Scientist: How does a nanobody grip a surface where exposed leucine and phenylalanine sit among mostly acidic side chains? The target is a YCII-related domain-containing protein from Micrococcales.

Target: MALFAVQYTYTDDADLVATFRPEHREFLSALHAEGTLLLSGPLGGTPGGLLVLTAESDAAALAALDADPFLRESVIVDRVAREWTVVIGEVPGA

Starting nanobody: DVQLQASGGGSVQAGGSLRLSCVASQNVSDFKLLGWYRQVPGSQRERVALIHKGKLKYAGSVEGRFTISRDNAKNSIYLQMNNLKPEDSAVYYCRALDSSSYWGQGTQVTVSS

Computed backbone of the complex, before any changes:
């Protein structure tokens, strides 16, 4: 198990983002409650999000997120998973 | 309490057409989002077509072949499906969204080669 940073890029259709944000947050809250998702939050600038989760690989990190309503509804237009090694500081629950 | 009743599914040969219907228990103009989704066993539900804030959106795999529409007088949403392909086979679900999300019970579409 390793930490993965997953970056979402969102559609510029802000109404679509706002419409599906509640379902998205419910999905992420459930994933957080089970211990897979450690951190999640919006990024500044270009609409998007950063997620930190535990997984066996970058493919497994993305697979854990395949049920995100933002993916189904094409709110997410791109996503990238990268293994992340903490050198300074700590991630709670990691 | 909003109810959605989906119908119009069936079996058709590739290249054929079907029209799905979904009747709502209240005015379809009351919803900020109306849509059609589909699901094959073992997969996540996929968005097929959407009416949202006056805009029509389609999955790339169906664009040019499928048309979503509504009829306010009949409280109905439609999906016209033309040039059907075997990969279009799925259970199709209609959806209506305001502050809550409502789903139809599904209607099966089967396209044979």

Colleague: It has to cover greasy side chains without burying unpaired charges. All structures and outcomes here are predictions, untested by experiment. Numbering runs sequentially along each chain, not by an antibody scheme.

Scientist: What do the binder mutations p.Leu33Ala in CDR1 and p.Leu97Ser in CDR3 do?

Colleague: Leu33 rests on target Phe20, while Leu97 grazes target Thr19 and Phe20. Predicted binding is improved, making this variant the incumbent, the best design so far. Both new residues only brush that pair, but binder Gln44, Arg95 and Trp103 gain contacts, so trimming may allow closer seating.

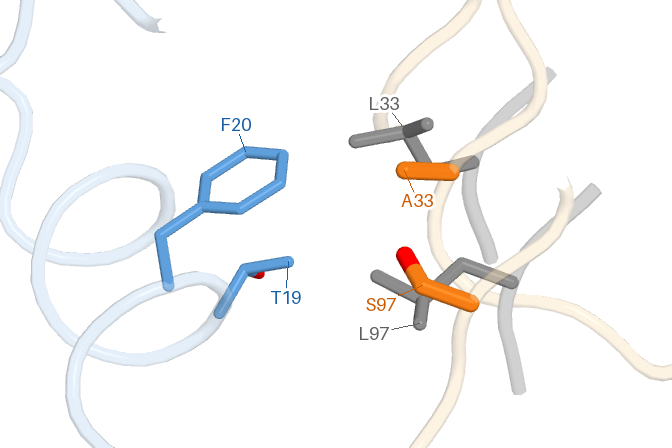
p.Leu33Ala and p.Leu97Ser by target Thr19 and Phe20, with old side chains gray, new ones orange and target residues blue. Here and below, any dashes link polar atoms that lie close in one sampled model; some don't hold up in repeat predictions, and the text doesn't count them.

Scientist: And p.His52Pro, in CDR2?

Colleague: His52 lies against target Asp15, Leu16 and Thr19, hydrogen-bonding to Thr19. Computed binding goes down. The pose shifts, and proline loses the Leu16 contact and the hydrogen bond, which probably help anchor the loop.

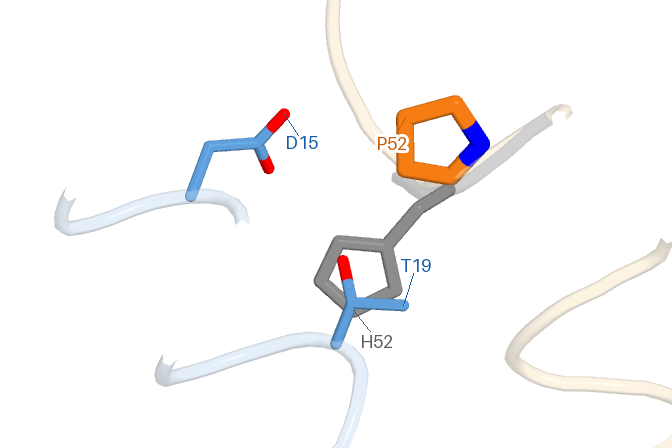
p.His52Pro by target Asp15 and Thr19, with the old binder overlaid on the new pose.

Scientist: What about p.Ala33Leu with p.Leu50Ser?

Colleague: Ala33 skims target Thr19 and Phe20; CDR2's Leu50 presses on Phe20. Predicted affinity falls sharply. Leu33 regains Phe20, but Ser50 has no lasting partner, and binder Arg47 loses its salt bridge to target Glu73. Serine may be too short here.

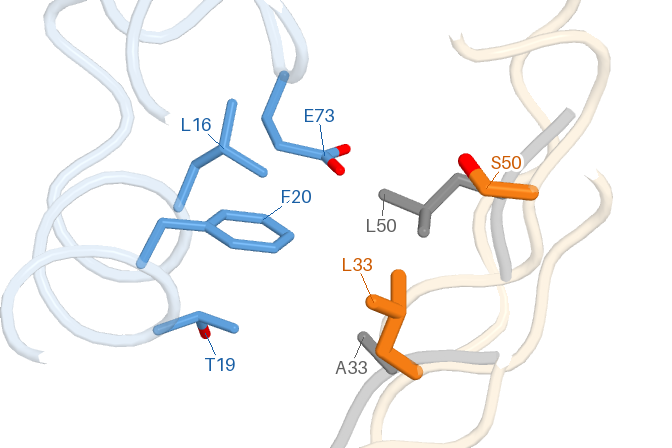
p.Ala33Leu and p.Leu50Ser near target Phe20 and Glu73.

Scientist: And p.Arg95Trp?

Colleague: CDR3's Arg95 touches target Phe20 and pairs with Glu23, but sits near the target's positive Arg72. Predicted binding is greatly reduced. No reliable pose emerges; tryptophan may be too bulky.

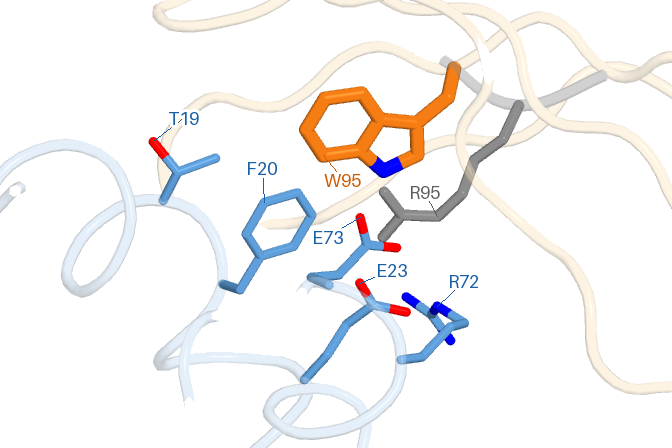
p.Arg95Trp near target Phe20, Glu23 and Arg72.

Scientist: Suppose p.His52Tyr, p.Lys57Arg and p.Ser100Gly come together?

Colleague: His52 bonds to target Thr19, CDR2's Lys57 pairs with target Asp13, and CDR3's Ser100 has no stable contact. Computed binding drops steeply. The pose is uncertain, and no single mutation can be blamed.

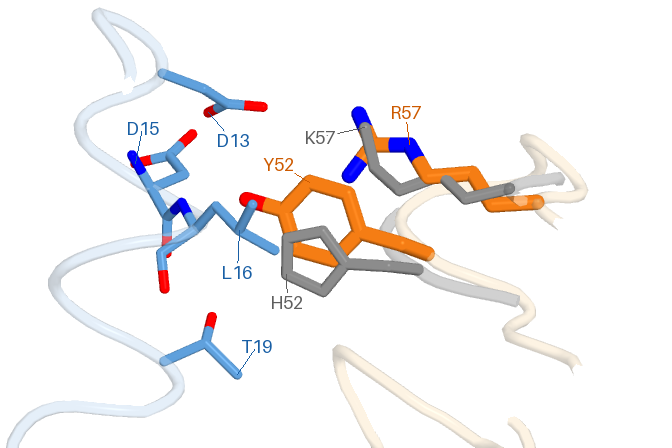
p.His52Tyr and p.Lys57Arg near target Asp13 and Thr19.

Scientist: How about p.Leu50Trp, p.His52Ser and p.Lys57Arg?

Colleague: The old residues engage target Phe20, Thr19 and Asp13, respectively. Predicted affinity falls far, with no dependable placement. Tryptophan might crowd Phe20 while serine leaves a gap.

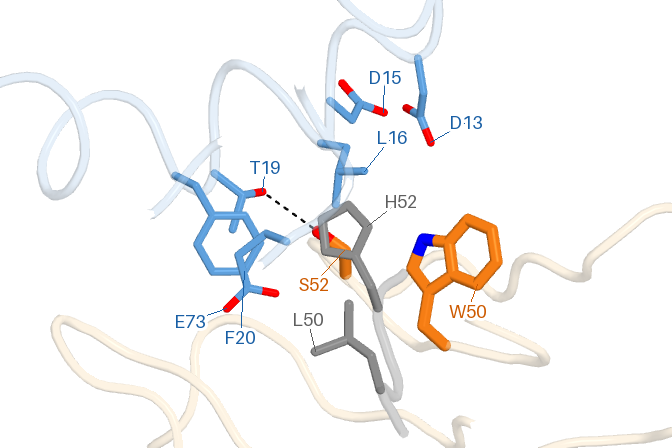
p.His52Ser and p.Leu50Trp near target Leu16, Thr19 and Phe20.

Scientist: And p.Leu50Val with p.Ser101His?

Colleague: Leu50 covers target Phe20, and CDR3's Ser101 just reaches target Glu23. Predicted binding is reduced. His101 lies against Glu23 and hydrogen-bonds to target Glu26, but Val50 leaves Phe20 and only grazes target Glu73. The lost hydrophobic contact probably outweighs the gains.

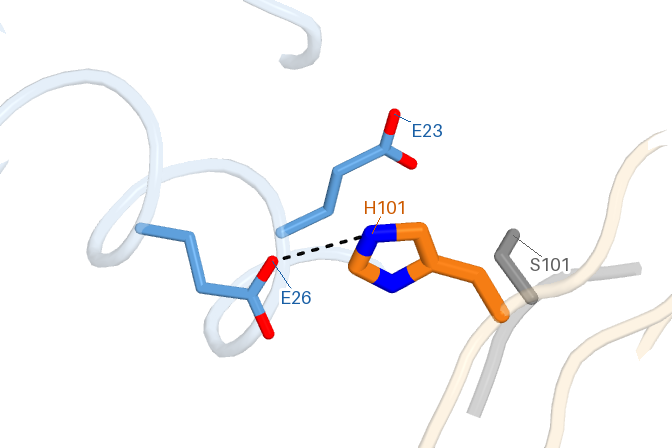
p.Ser101His by target Glu23 and Glu26.

Scientist: What does p.Ser101Asp do?

Colleague: Ser101 sits at the edge of target Glu23. Computed binding goes down heavily. There is no trustworthy pose, plausibly because the two carboxylates repel.

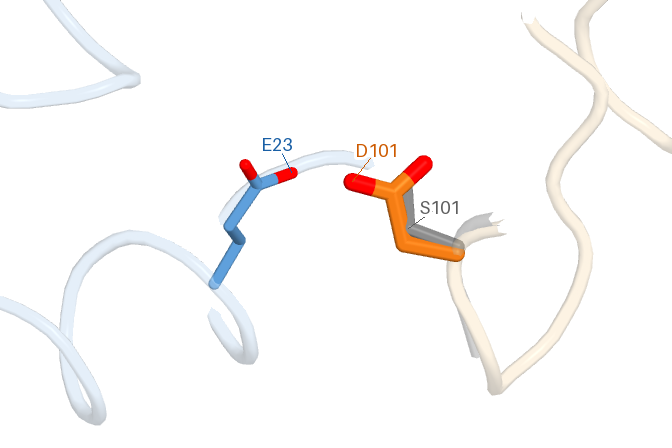
p.Ser101Asp by target Glu23, overlaid on the earlier pose.

Scientist: What about p.Leu50Arg, p.Arg95Phe and p.Ser99Asp?

Colleague: Leu50 and Arg95 both touch target Phe20, Arg95 also pairs with target Glu23, and CDR3's Ser99 brushes target Pro22. Predicted affinity rises, and this variant becomes the incumbent. Arg50 lies along target Leu16 and Phe20, forms a salt bridge with target Glu73 and hydrogen-bonds to its backbone, while binder Arg47 gives up its own bridge. Phe95 keeps the Phe20 contact without placing a positive charge near target Arg72, and Asp99 still hardly meets Pro22. Arginine's greasy stem and charged tip seem suited to this mixed patch, though the credit cannot be divided.

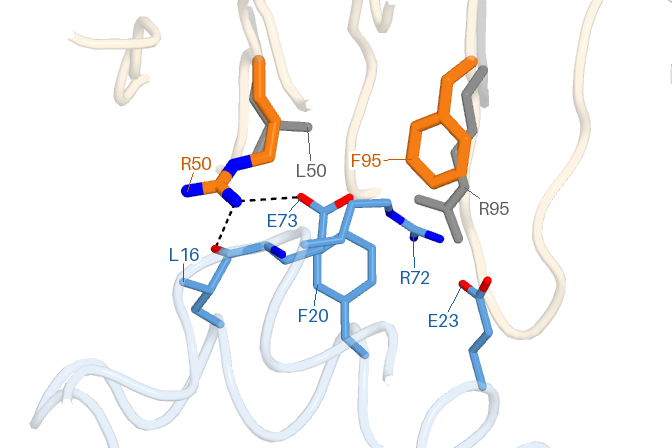
p.Arg95Phe and p.Leu50Arg near target Leu16, Phe20, Arg72 and Glu73.

Scientist: And p.Ser97Asp with p.Ser101Val?

Colleague: Ser97 skims target Thr19 and Phe20; Ser101 now hydrogen-bonds to target Glu23. Predicted binding is strongly reduced, leaving the pose unresolved. Valine's lack of a hydroxyl, or added negative charge facing an acidic surface, could be responsible.

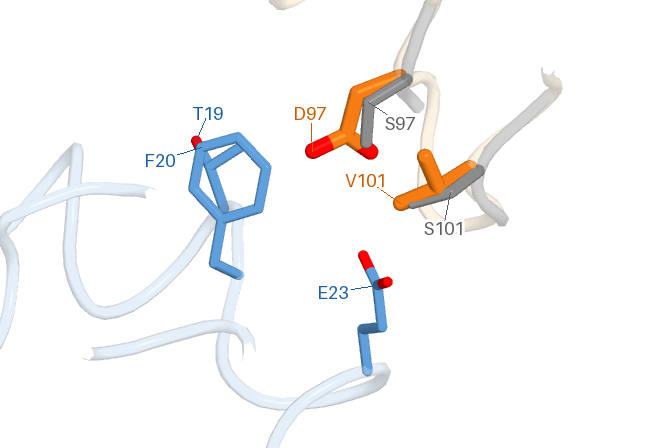
p.Ser101Val and p.Ser97Asp near target Thr19, Phe20 and Glu23, overlaid on the earlier pose.

Scientist: How do p.Lys32Arg, p.Arg50Ile and p.Ser101Asn fare?

Colleague: CDR1's Lys32 leans on target Thr19, while Arg50 and Ser101 hold target Glu73 and Glu23. Computed binding plunges. No pose is convincing, and isoleucine's inability to form a salt bridge may contribute.

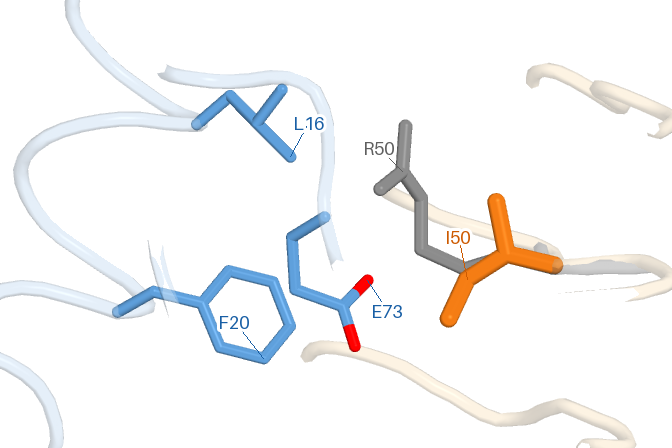
p.Arg50Ile near target Leu16, Phe20 and Glu73, overlaid on the earlier pose.

Scientist: And p.Arg50Leu with p.His52Pro?

Colleague: Arg50 bridges to target Glu73, and His52 bonds to target Thr19. Predicted affinity falls. In a shifted pose, Leu50 touches target Phe20 and Pro52 touches Thr19, without those polar links. Binder Arg47 recovers its Glu73 bridge, apparently too little to compensate.

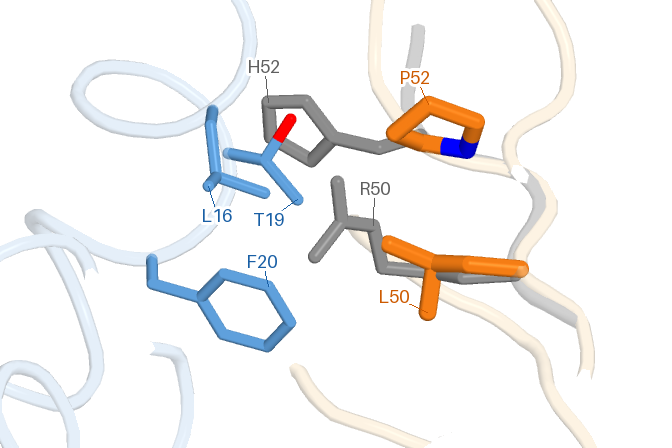
p.Arg50Leu and p.His52Pro by target Thr19 and Phe20, with the old binder overlaid on the new pose.

Scientist: What of p.His52Arg, p.Lys53Asn and p.Phe95Trp?

Colleague: His52 sits against target Asp15, Leu16 and Thr19, CDR2's Lys53 grazes Asp15, and Phe95 meets target Phe20. Predicted binding is much reduced, with no settled pose. Tryptophan may again be too large, though its effect isn't isolated here.

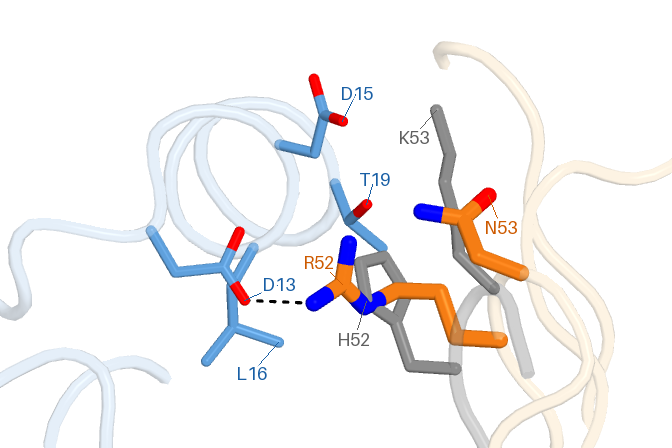
p.His52Arg and p.Lys53Asn near target Asp15, Leu16 and Thr19.

Scientist: And p.Lys32Tyr, p.Ala33Arg and p.Phe95Leu?

Colleague: Lys32 contacts target Thr19, while Ala33 and Phe95 lie against target Phe20. Computed binding goes far down. Contacts can't be assigned reliably, but arginine might not fit where alanine sits.

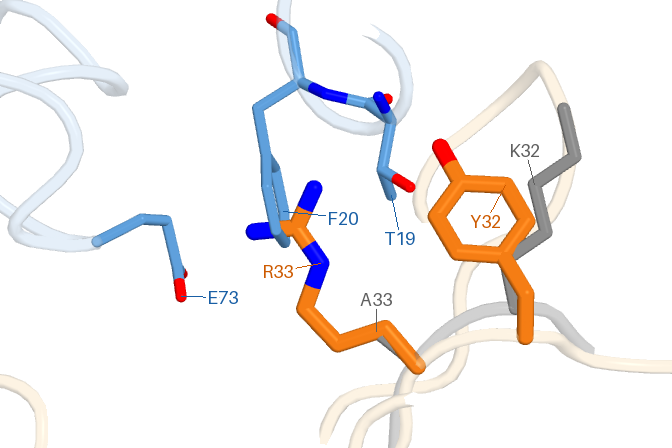
p.Lys32Tyr and p.Ala33Arg near target Thr19 and Phe20, overlaid on the earlier pose.

Scientist: What about p.Arg50Ala, p.Lys55Arg and p.Asp99Gly?

Colleague: Arg50 spans target Leu16, Phe20 and Glu73, CDR2's Lys55 pairs with target Asp13, and Asp99 brushes target Pro22. Predicted affinity falls steeply, and placement is uncertain. Losing the long arginine side chain is a likely contributor.

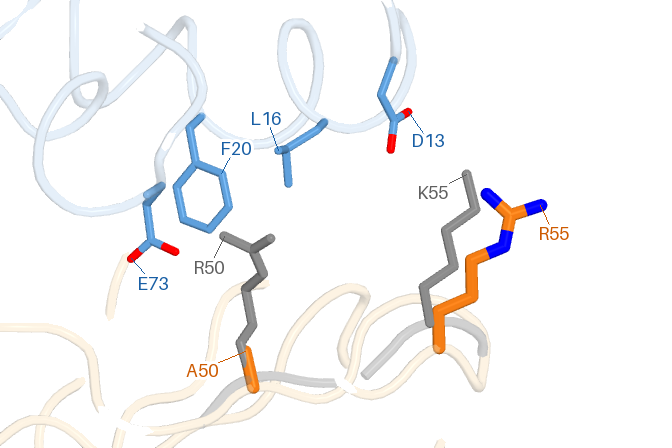
p.Arg50Ala and p.Lys55Arg near target Asp13, Phe20 and Glu73, overlaid on the earlier pose.

Scientist: And p.Arg50Phe alone?

Colleague: Arg50 serves both target Phe20 and Glu73. Predicted binding is severely reduced, without a credible pose. A rigid, uncharged ring presumably cannot replace a flexible chain that also pairs with the acid.

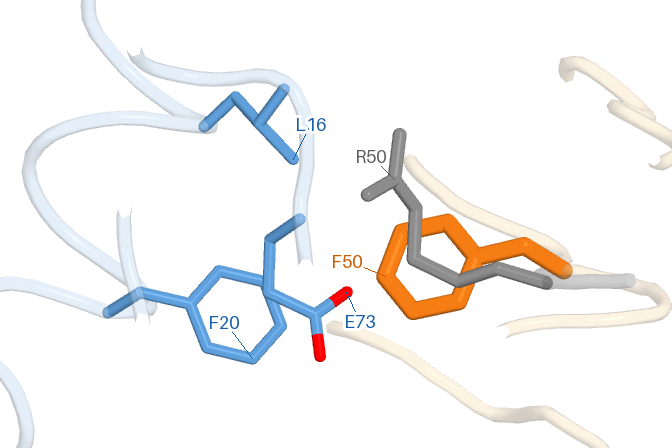
p.Arg50Phe near target Leu16, Phe20 and Glu73.

Scientist: What does p.Phe95Asn do?

Colleague: Phe95 rests against target Phe20. Computed binding goes up, giving a new incumbent. Asn95 has no persistent target contact, although binder Ser101 now nestles against target Glu23. The contacts don't clearly explain the gain.

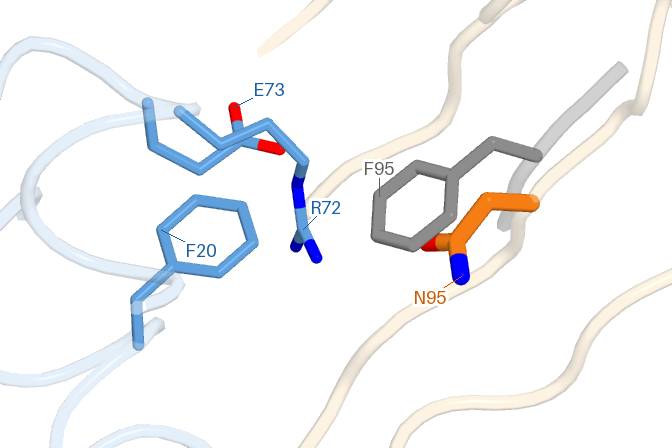
p.Phe95Asn near target Phe20, Arg72 and Glu73.

Scientist: Which design is best overall?

Colleague: That one, with predicted binding greatly improved over the start. It carries p.Leu33Ala, p.Leu50Arg, p.Arg95Asn, p.Leu97Ser and p.Ser99Asp.

Final nanobody: DVQLQASGGGSVQAGGSLRLSCVASQNVSDFKALGWYRQVPGSQRERVARIHKGKLKYAGSVEGRFTISRDNAKNSIYLQMNNLKPEDSAVYYCNASDDSSYWGQGTQVTVSS

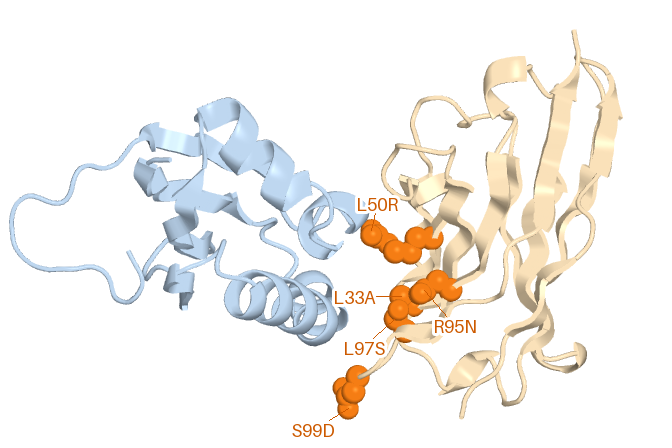
The final complex, with the target pale blue, the binder pale orange and side chains that differ from the start as orange spheres.

Scientist: So what does this target want from a binder?

Colleague: The predictions favor arginine at binder position 50, covering target Leu16 and Phe20 while pairing with Glu73, plus histidine at 52 and serine at 101 to hydrogen-bond to target Thr19 and Glu23. Binder Lys32, Lys53 and Lys55 meet target Thr19, Asp15 and Asp13, respectively. The unvaried framework takes part too: Tyr37, Arg47 and Trp103 gather around target Arg72 and Glu73, and Gln44 meets target Asp66 and Ala67.

They also favor small residues at binder positions 33 and 97, taken together, and asparagine at 95, which needs no direct contact. They disfavor tryptophan at 95, proline at 52, aspartate at 101, and exchanging Arg50 for an uncharged side chain.